Minibinder design against a Salinisphaera nucleotidyltransferase family protein

The target was a nucleotidyltransferase family protein, or possibly one domain of it, from an unclassified Salinisphaera.

Target sequence: MIRADYNPYMHALIENNRRAIAELCRRHRVHRLEVFGSLLRDDFDARDSDVDLIVEFEQDAAHSFENYLALKESLEHLFERSVDLIEPRTIRNRRLRHYIEQSKSSVYDAA

Starting binder, 64 residues: MKSPKEEIKEYKEIIRLAVKIVKNFDDPEGMEKAMEELKELAKENGDEYFKFYDEFMEYLKKRM

The site combined a helical face bearing target Phe65 and Tyr68, a strand and loop from Asp84 to Asn93, and a hydrophobic patch around Phe36, Leu96 and Tyr99. The binder met it with helices 1 and 3. All structures and outcomes here were computed, and none was measured at the bench. Each candidate was made from the template, the best design up to that point.

Candidate 1. In E48A+F56W, binder Glu48 had grazed target Arg92 and Asn93, and Phe56 had packed against target Phe65. For binding, the pair was predicted to be harmful, and the starting design remained the template. Ala48 only brushed target Thr90, and Trp56 held no steady contact. The larger ring may have fitted poorly beside Phe65.

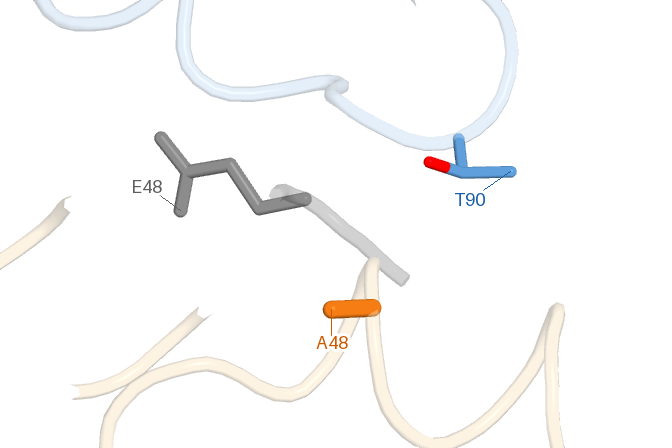
E48A near target Thr90, with the old binder laid onto the new pose; in the close-ups the old side chain is gray, the new one orange and target residues blue. The close-ups each come from a single predicted structure, whose polar contacts are dashed; the text counts only contacts that most of the models share.

Candidate 2. I15Y+Y59N replaced binder Ile15, which had rested on target Lys72, and Tyr59, which had covered target Phe65 and Glu66. The modeled complex was destabilized, and the pair was dropped. Tyr15 packed on target Tyr68 and Ile86 and hydrogen-bonded to Glu87 and Thr90, while Asn59 bonded to the target's His63 backbone. However, binder Tyr11 lost its bond to the Glu87 backbone, and binder Phe52 left Phe65 and Tyr68. The new contacts apparently came at the expense of useful ones.

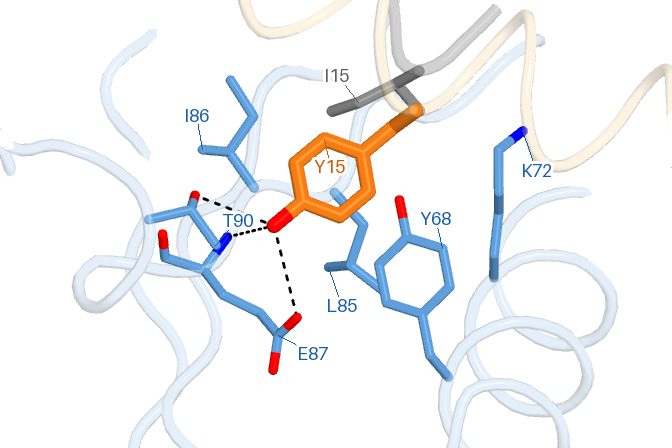
I15Y with target Tyr68, Lys72, Ile86, Glu87 and Thr90.

Candidate 3. For V19I+V22G, binder Val19 had packed on target Lys72, and Val22 had lain just within reach of target Phe65 and Leu69. Next to the template, this variant was predicted to bind worse and was set aside. It could not be placed reliably on the target. Glycine may have loosened helix 1, though the isoleucine could also have been responsible.

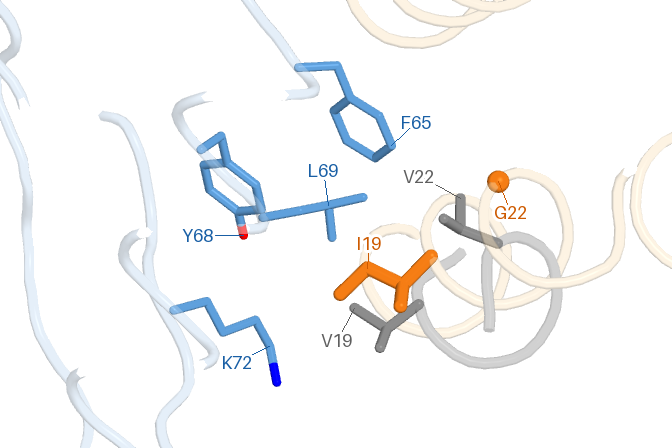
V19I+V22G with target Phe65, Tyr68, Leu69 and Lys72.

Candidate 4. K12Y+E55S+Y59F altered binder Lys12, salt-bridged to target Asp52 and Asp84; Glu55, bonded to target His63 and Arg89; and Tyr59, on target Phe65 and Glu66. The set was very harmful to predicted binding and was discarded. No dependable pose emerged. Removing complementary charges from both helices was a plausible cause.

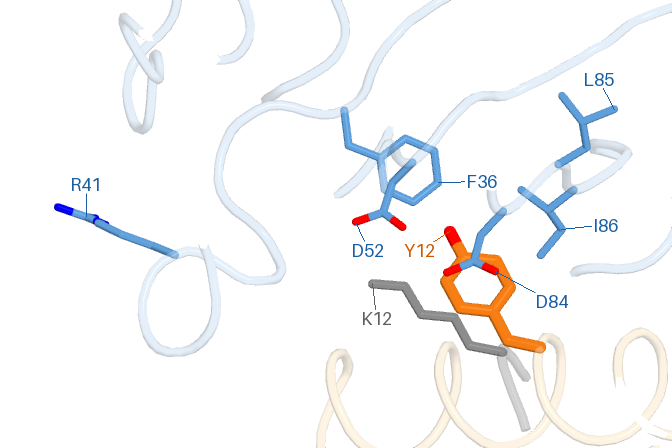
K12Y with target Phe36, Arg41, Asp52, Asp84 and Ile86.

Candidate 5. In P4D+F52L, binder Pro4 had leaned on target Tyr99, and Phe52 on target Phe65, Tyr68 and Thr90. When the pair was modeled, the complex was strongly destabilized, so the template stood. The binder's position was uncertain. Aspartate would be a poor substitute for proline against an aromatic ring, but its effect was not separated from that of Leu52.

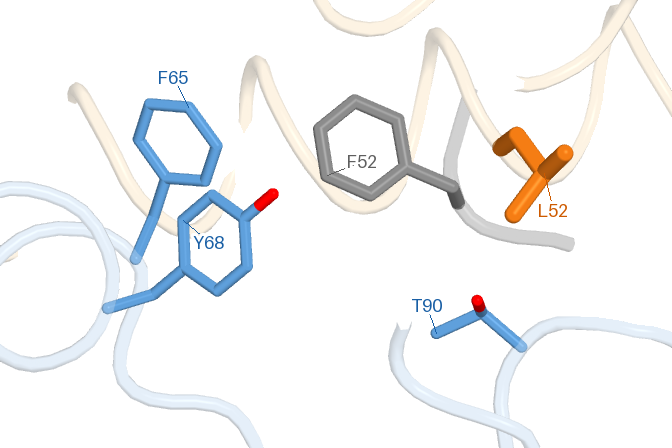
F52L with target Phe65, Tyr68 and Thr90, the variant laid onto the earlier design's pose.

Candidate 6. I15R+E48G replaced binder Ile15, against target Lys72, and Glu48, at the fringe of target Arg92 and Asn93. The variant was predicted to bind better and became the template. Arg15 packed on target Tyr68 and formed a salt bridge with Glu87, a pairing suited to its long stem and charged tip. Gly48 scarcely met target Arg92, but may have given the binder's loop more freedom. Binder Ala18 and Val22 also settled on target Phe65, and Val19 on Leu69, while binder Phe52 left Tyr68.

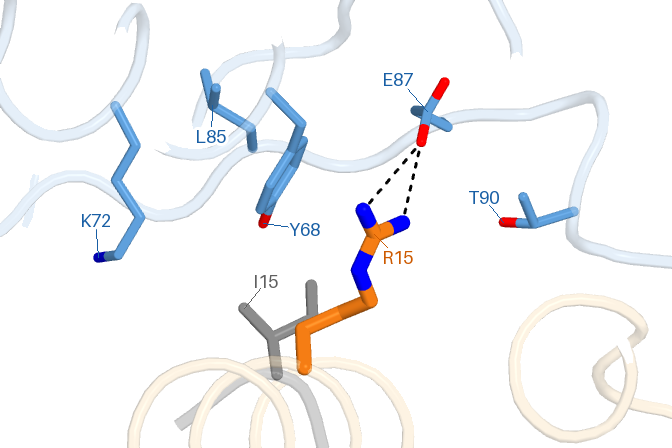
I15R with target Tyr68, Lys72, Glu87 and Thr90.

Candidate 7. For K2E+V19I+Y59H, binder Lys2 had brushed target Arg95, Val19 had packed on target Leu69 and Lys72, and Tyr59 on target Phe65 and Glu66. The predicted effect on binding was severely harmful, and none was retained. All three kept their partners, and His59 added a hydrogen bond to Glu66, although binder Tyr49 lost target Asn93. The contacts did not explain so large a decline.

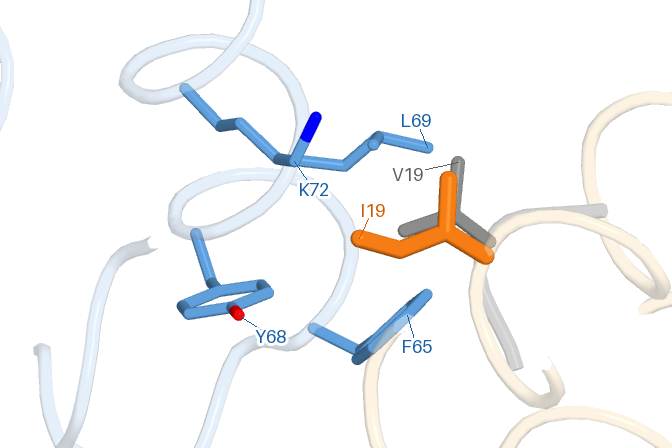
V19I with target Phe65, Tyr68, Leu69 and Lys72.

Candidate 8. V22T+F56I+Y59V changed three binder residues that had all packed on target Phe65, with Tyr59 also touching Glu66. Modeling gave a much less stable complex, and the template was kept. No trustworthy pose was found. Exchanging two aromatic rings for smaller, beta-branched side chains probably uncovered Phe65 and may have weakened helix 3.

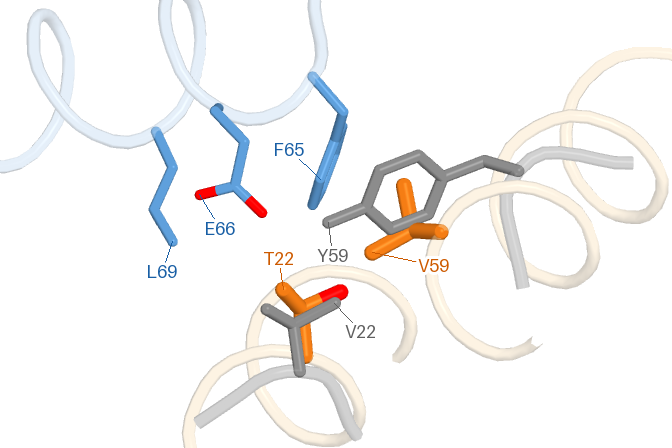
Y59V and V22T with target Phe65, Glu66 and Leu69.

Candidate 9. In E7L+F52A, binder Glu7 had hydrogen-bonded to target Asn93 and packed on Leu96, while Phe52 had touched target Phe65 and Thr90. Compared with the template, the variant was expected to bind better, and both replacements were carried forward. Leu7 gave Leu96 a nonpolar partner. Ala52 packed on Thr90 and made a backbone-to-backbone hydrogen bond with it, and binder Lys2 gained a backbone bond to target Arg95. The small alanine may have let helix 3 approach the target loop more closely.

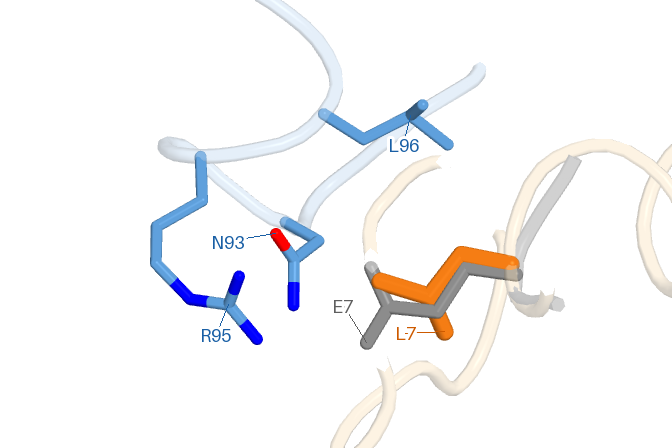
E7L with target Asn93, Arg95 and Leu96.

Candidate 10. V22F+D54Y replaced binder Val22, on target Phe65, and Asp54, salt-bridged to target Arg92. For predicted binding, the pair was highly detrimental and was not kept. Phe22 spread across target Phe65, Glu66 and Leu69, but Tyr54 found no lasting partner. Binder Phe50 lost target Ile91, and binder Ala52 lost its backbone bond to Thr90. Wider packing on the helical face apparently could not offset a looser hold on the loop.

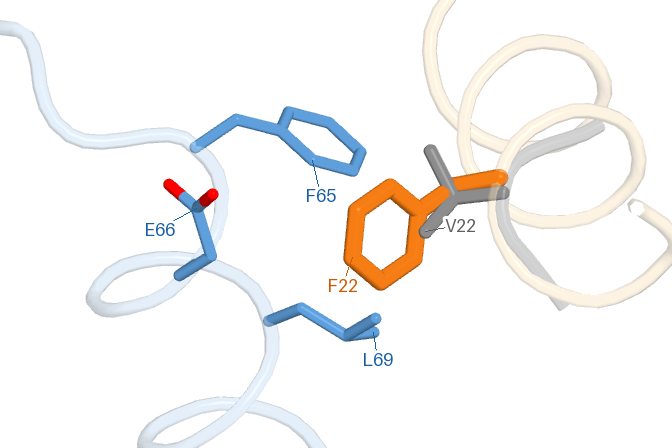
V22F with target Phe65, Glu66 and Leu69.

Candidate 11. For Y11K+A52D, binder Tyr11 had packed on target Ile86 and Ile91 and hydrogen-bonded to Thr90 and the Glu87 backbone; Ala52 had also been held against Thr90. The computed complex was greatly destabilized, leaving the template unchanged. The model settled on no clear arrangement. Both replacements put charges in closely packed places, where shedding water was probably costly.

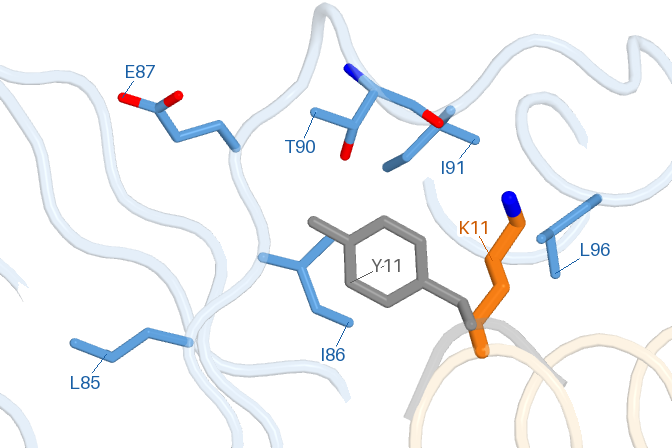
Y11K with target Ile86, Glu87, Thr90, Ile91 and Leu96.

Candidate 12. In V19M+F56V, binder Val19 had rested on target Leu69 and Lys72, and Phe56 on target Phe65. The variant was predicted to bind far worse than the template and was dropped. Met19 reached target Phe65, Tyr68 and Leu69, and Val56 still touched Phe65. However, binder Ala52 came away from target Thr90, and binder Glu55 approached the like charge of target Glu87. The repacking seemed to have displaced helix 3.

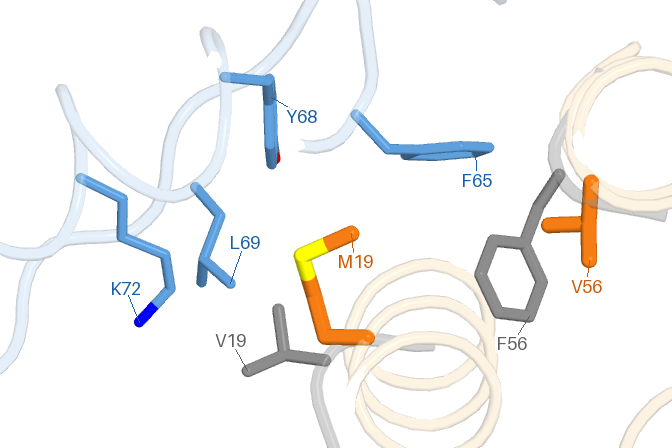
V19M+F56V with target Phe65, Tyr68, Leu69 and Lys72.

Candidate 13. I8F+A18M enlarged binder Ile8, which had packed on target Phe36, Ile86 and Leu96, and Ala18, which had touched target Phe65. For binding, the pair was predicted to be beneficial, and it entered the template. Phe8 kept those partners and added target Asp52, Tyr99 and Ile100. Met18 stayed on Phe65, while binder Phe50 lost target Ile91. Fuller occupation of the hydrophobic patch was a likely reason, though neither replacement was tried alone.

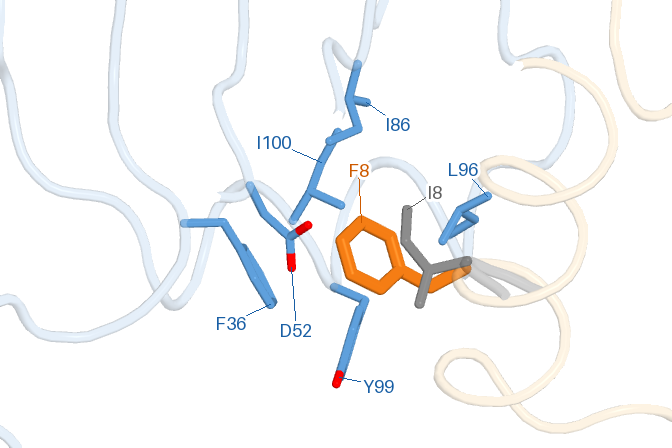
I8F with target Phe36, Asp52, Ile86, Leu96, Tyr99 and Ile100.

Candidate 14. L7F+Y11R replaced binder Leu7, on target Leu96, and Tyr11, which had spanned target Ile86, Glu87, Thr90 and Ile91. When these were modeled, the complex was sharply destabilized, and neither was adopted. Phe7 remained on Leu96. Arg11 kept Ile86 and Thr90 but lost Ile91 and the Glu87 backbone bond. Despite some new polar contacts elsewhere, the binder's N-terminus left target Arg95, and its Tyr49 lost a backbone bond to target Arg92. As in candidate 11, a flexible cation seemed unable to stand in for tyrosine's ring and hydroxyl.

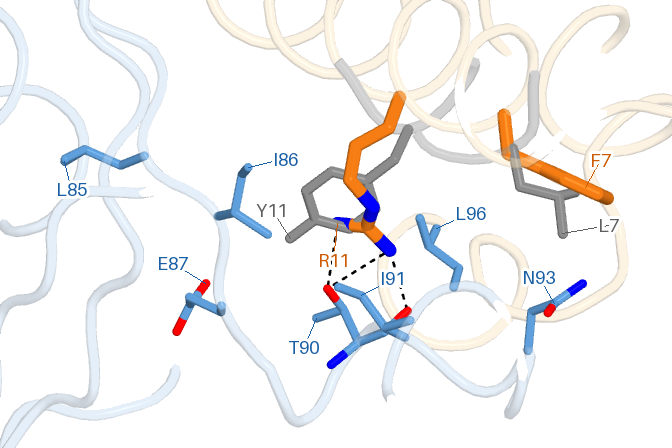
L7F+Y11R with target Ile86, Glu87, Thr90, Ile91, Asn93 and Leu96.

Candidate 15. For E6Q+D47V+F50E, binder Glu6 and Asp47 had had no steady target partners, and Phe50 had packed on target Leu96. Relative to the template, the variant was predicted to bind better and took its place. Gln6 remained unengaged. Val47 packed on target Ile91 and Leu96, and Glu50 formed a salt bridge with target Arg92. Binder Gly46, Val47 and Gly48 made backbone hydrogen bonds along target Arg92 and Asn93. Valine's nonpolar packing probably seated the loop, outweighing losses that included binder Val22 on target Phe65 and binder Lys23's salt bridge to target Glu73.

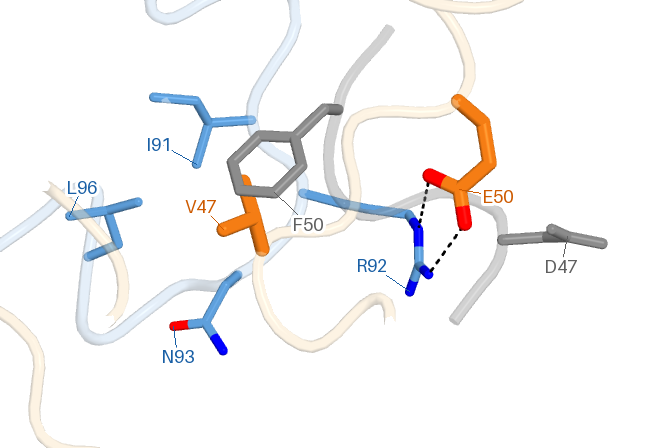
D47V and F50E with target Ile91, Arg92, Asn93 and Leu96, the old binder laid onto the new pose.

Candidate 16. In V22A+G46D, binder Val22 had only skimmed target Phe65 and Leu69, and Gly46 had made a backbone bond to target Asn93. For predicted binding, the pair was essentially inconsequential, and the template was retained. Ala22 packed on Phe65, Asp46 preserved the backbone bond, and the Lys23 salt bridge to target Glu73 returned. Neither original side chain appeared critical.

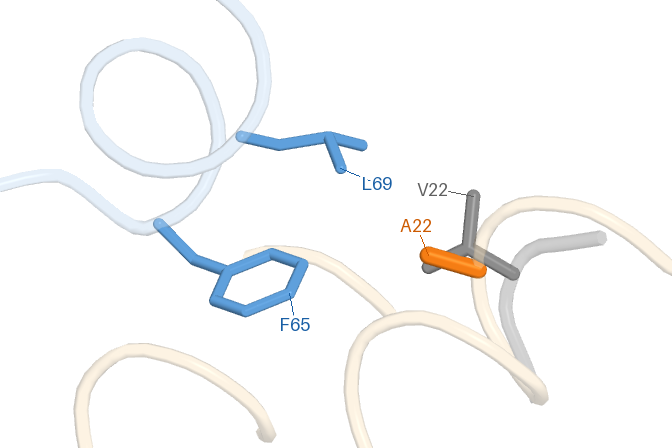
V22A with target Phe65 and Leu69.

The best design overall was candidate 15, carrying E6Q+E7L+I8F+I15R+A18M+D47V+E48G+F50E+F52A. Its predicted binding was far better than the start's, and its interface was modeled with confidence.

Final sequence: MKSPKQLFKEYKEIRRLMVKIVKNFDDPEGMEKAMEELKELAKENGVGYEKAYDEFMEYLKKRM

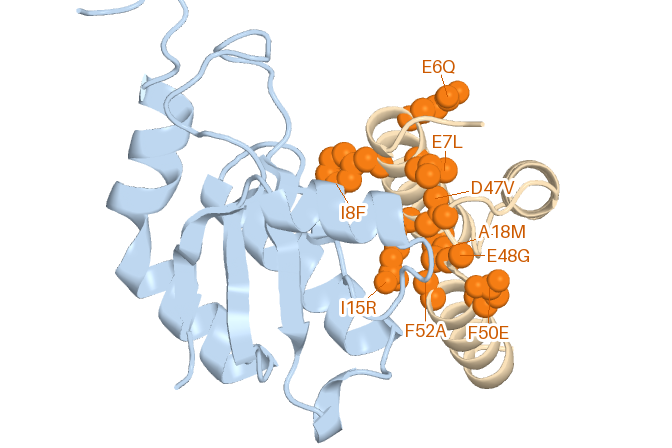
The final complex, with the target pale blue, the binder pale orange and side chains that differ from the start as orange spheres.

Because replacements were always grouped, preferences at single positions remained inferences. On helix 1, the predictions favored Phe8 and Leu7 at the target's hydrophobic patch, and Tyr11 for both packing and hydrogen bonding along target Ile86 to Ile91. They favored positive charge at binder 12, 15 and 16, facing target Asp50, Asp52, Asp84 and Glu87. Around target Phe65 and Leu69, the preferred binder residues were Met18, Val19, Phe56 and Tyr59, with valine or alanine at 22.

Along the target's loop, the predictions favored nonpolar Val47 and Gly48 for backbone pairing, a small Ala52 against Thr90, and acidic Glu50 and Glu55 opposite target Arg92 and Arg89. They disfavored candidates that put a cation at binder 11, removed the charges at 12 and 55, or changed 19, 56 or 59. Added contacts were no benefit in the models when the binder's hold on target Glu87 to Asn93 loosened.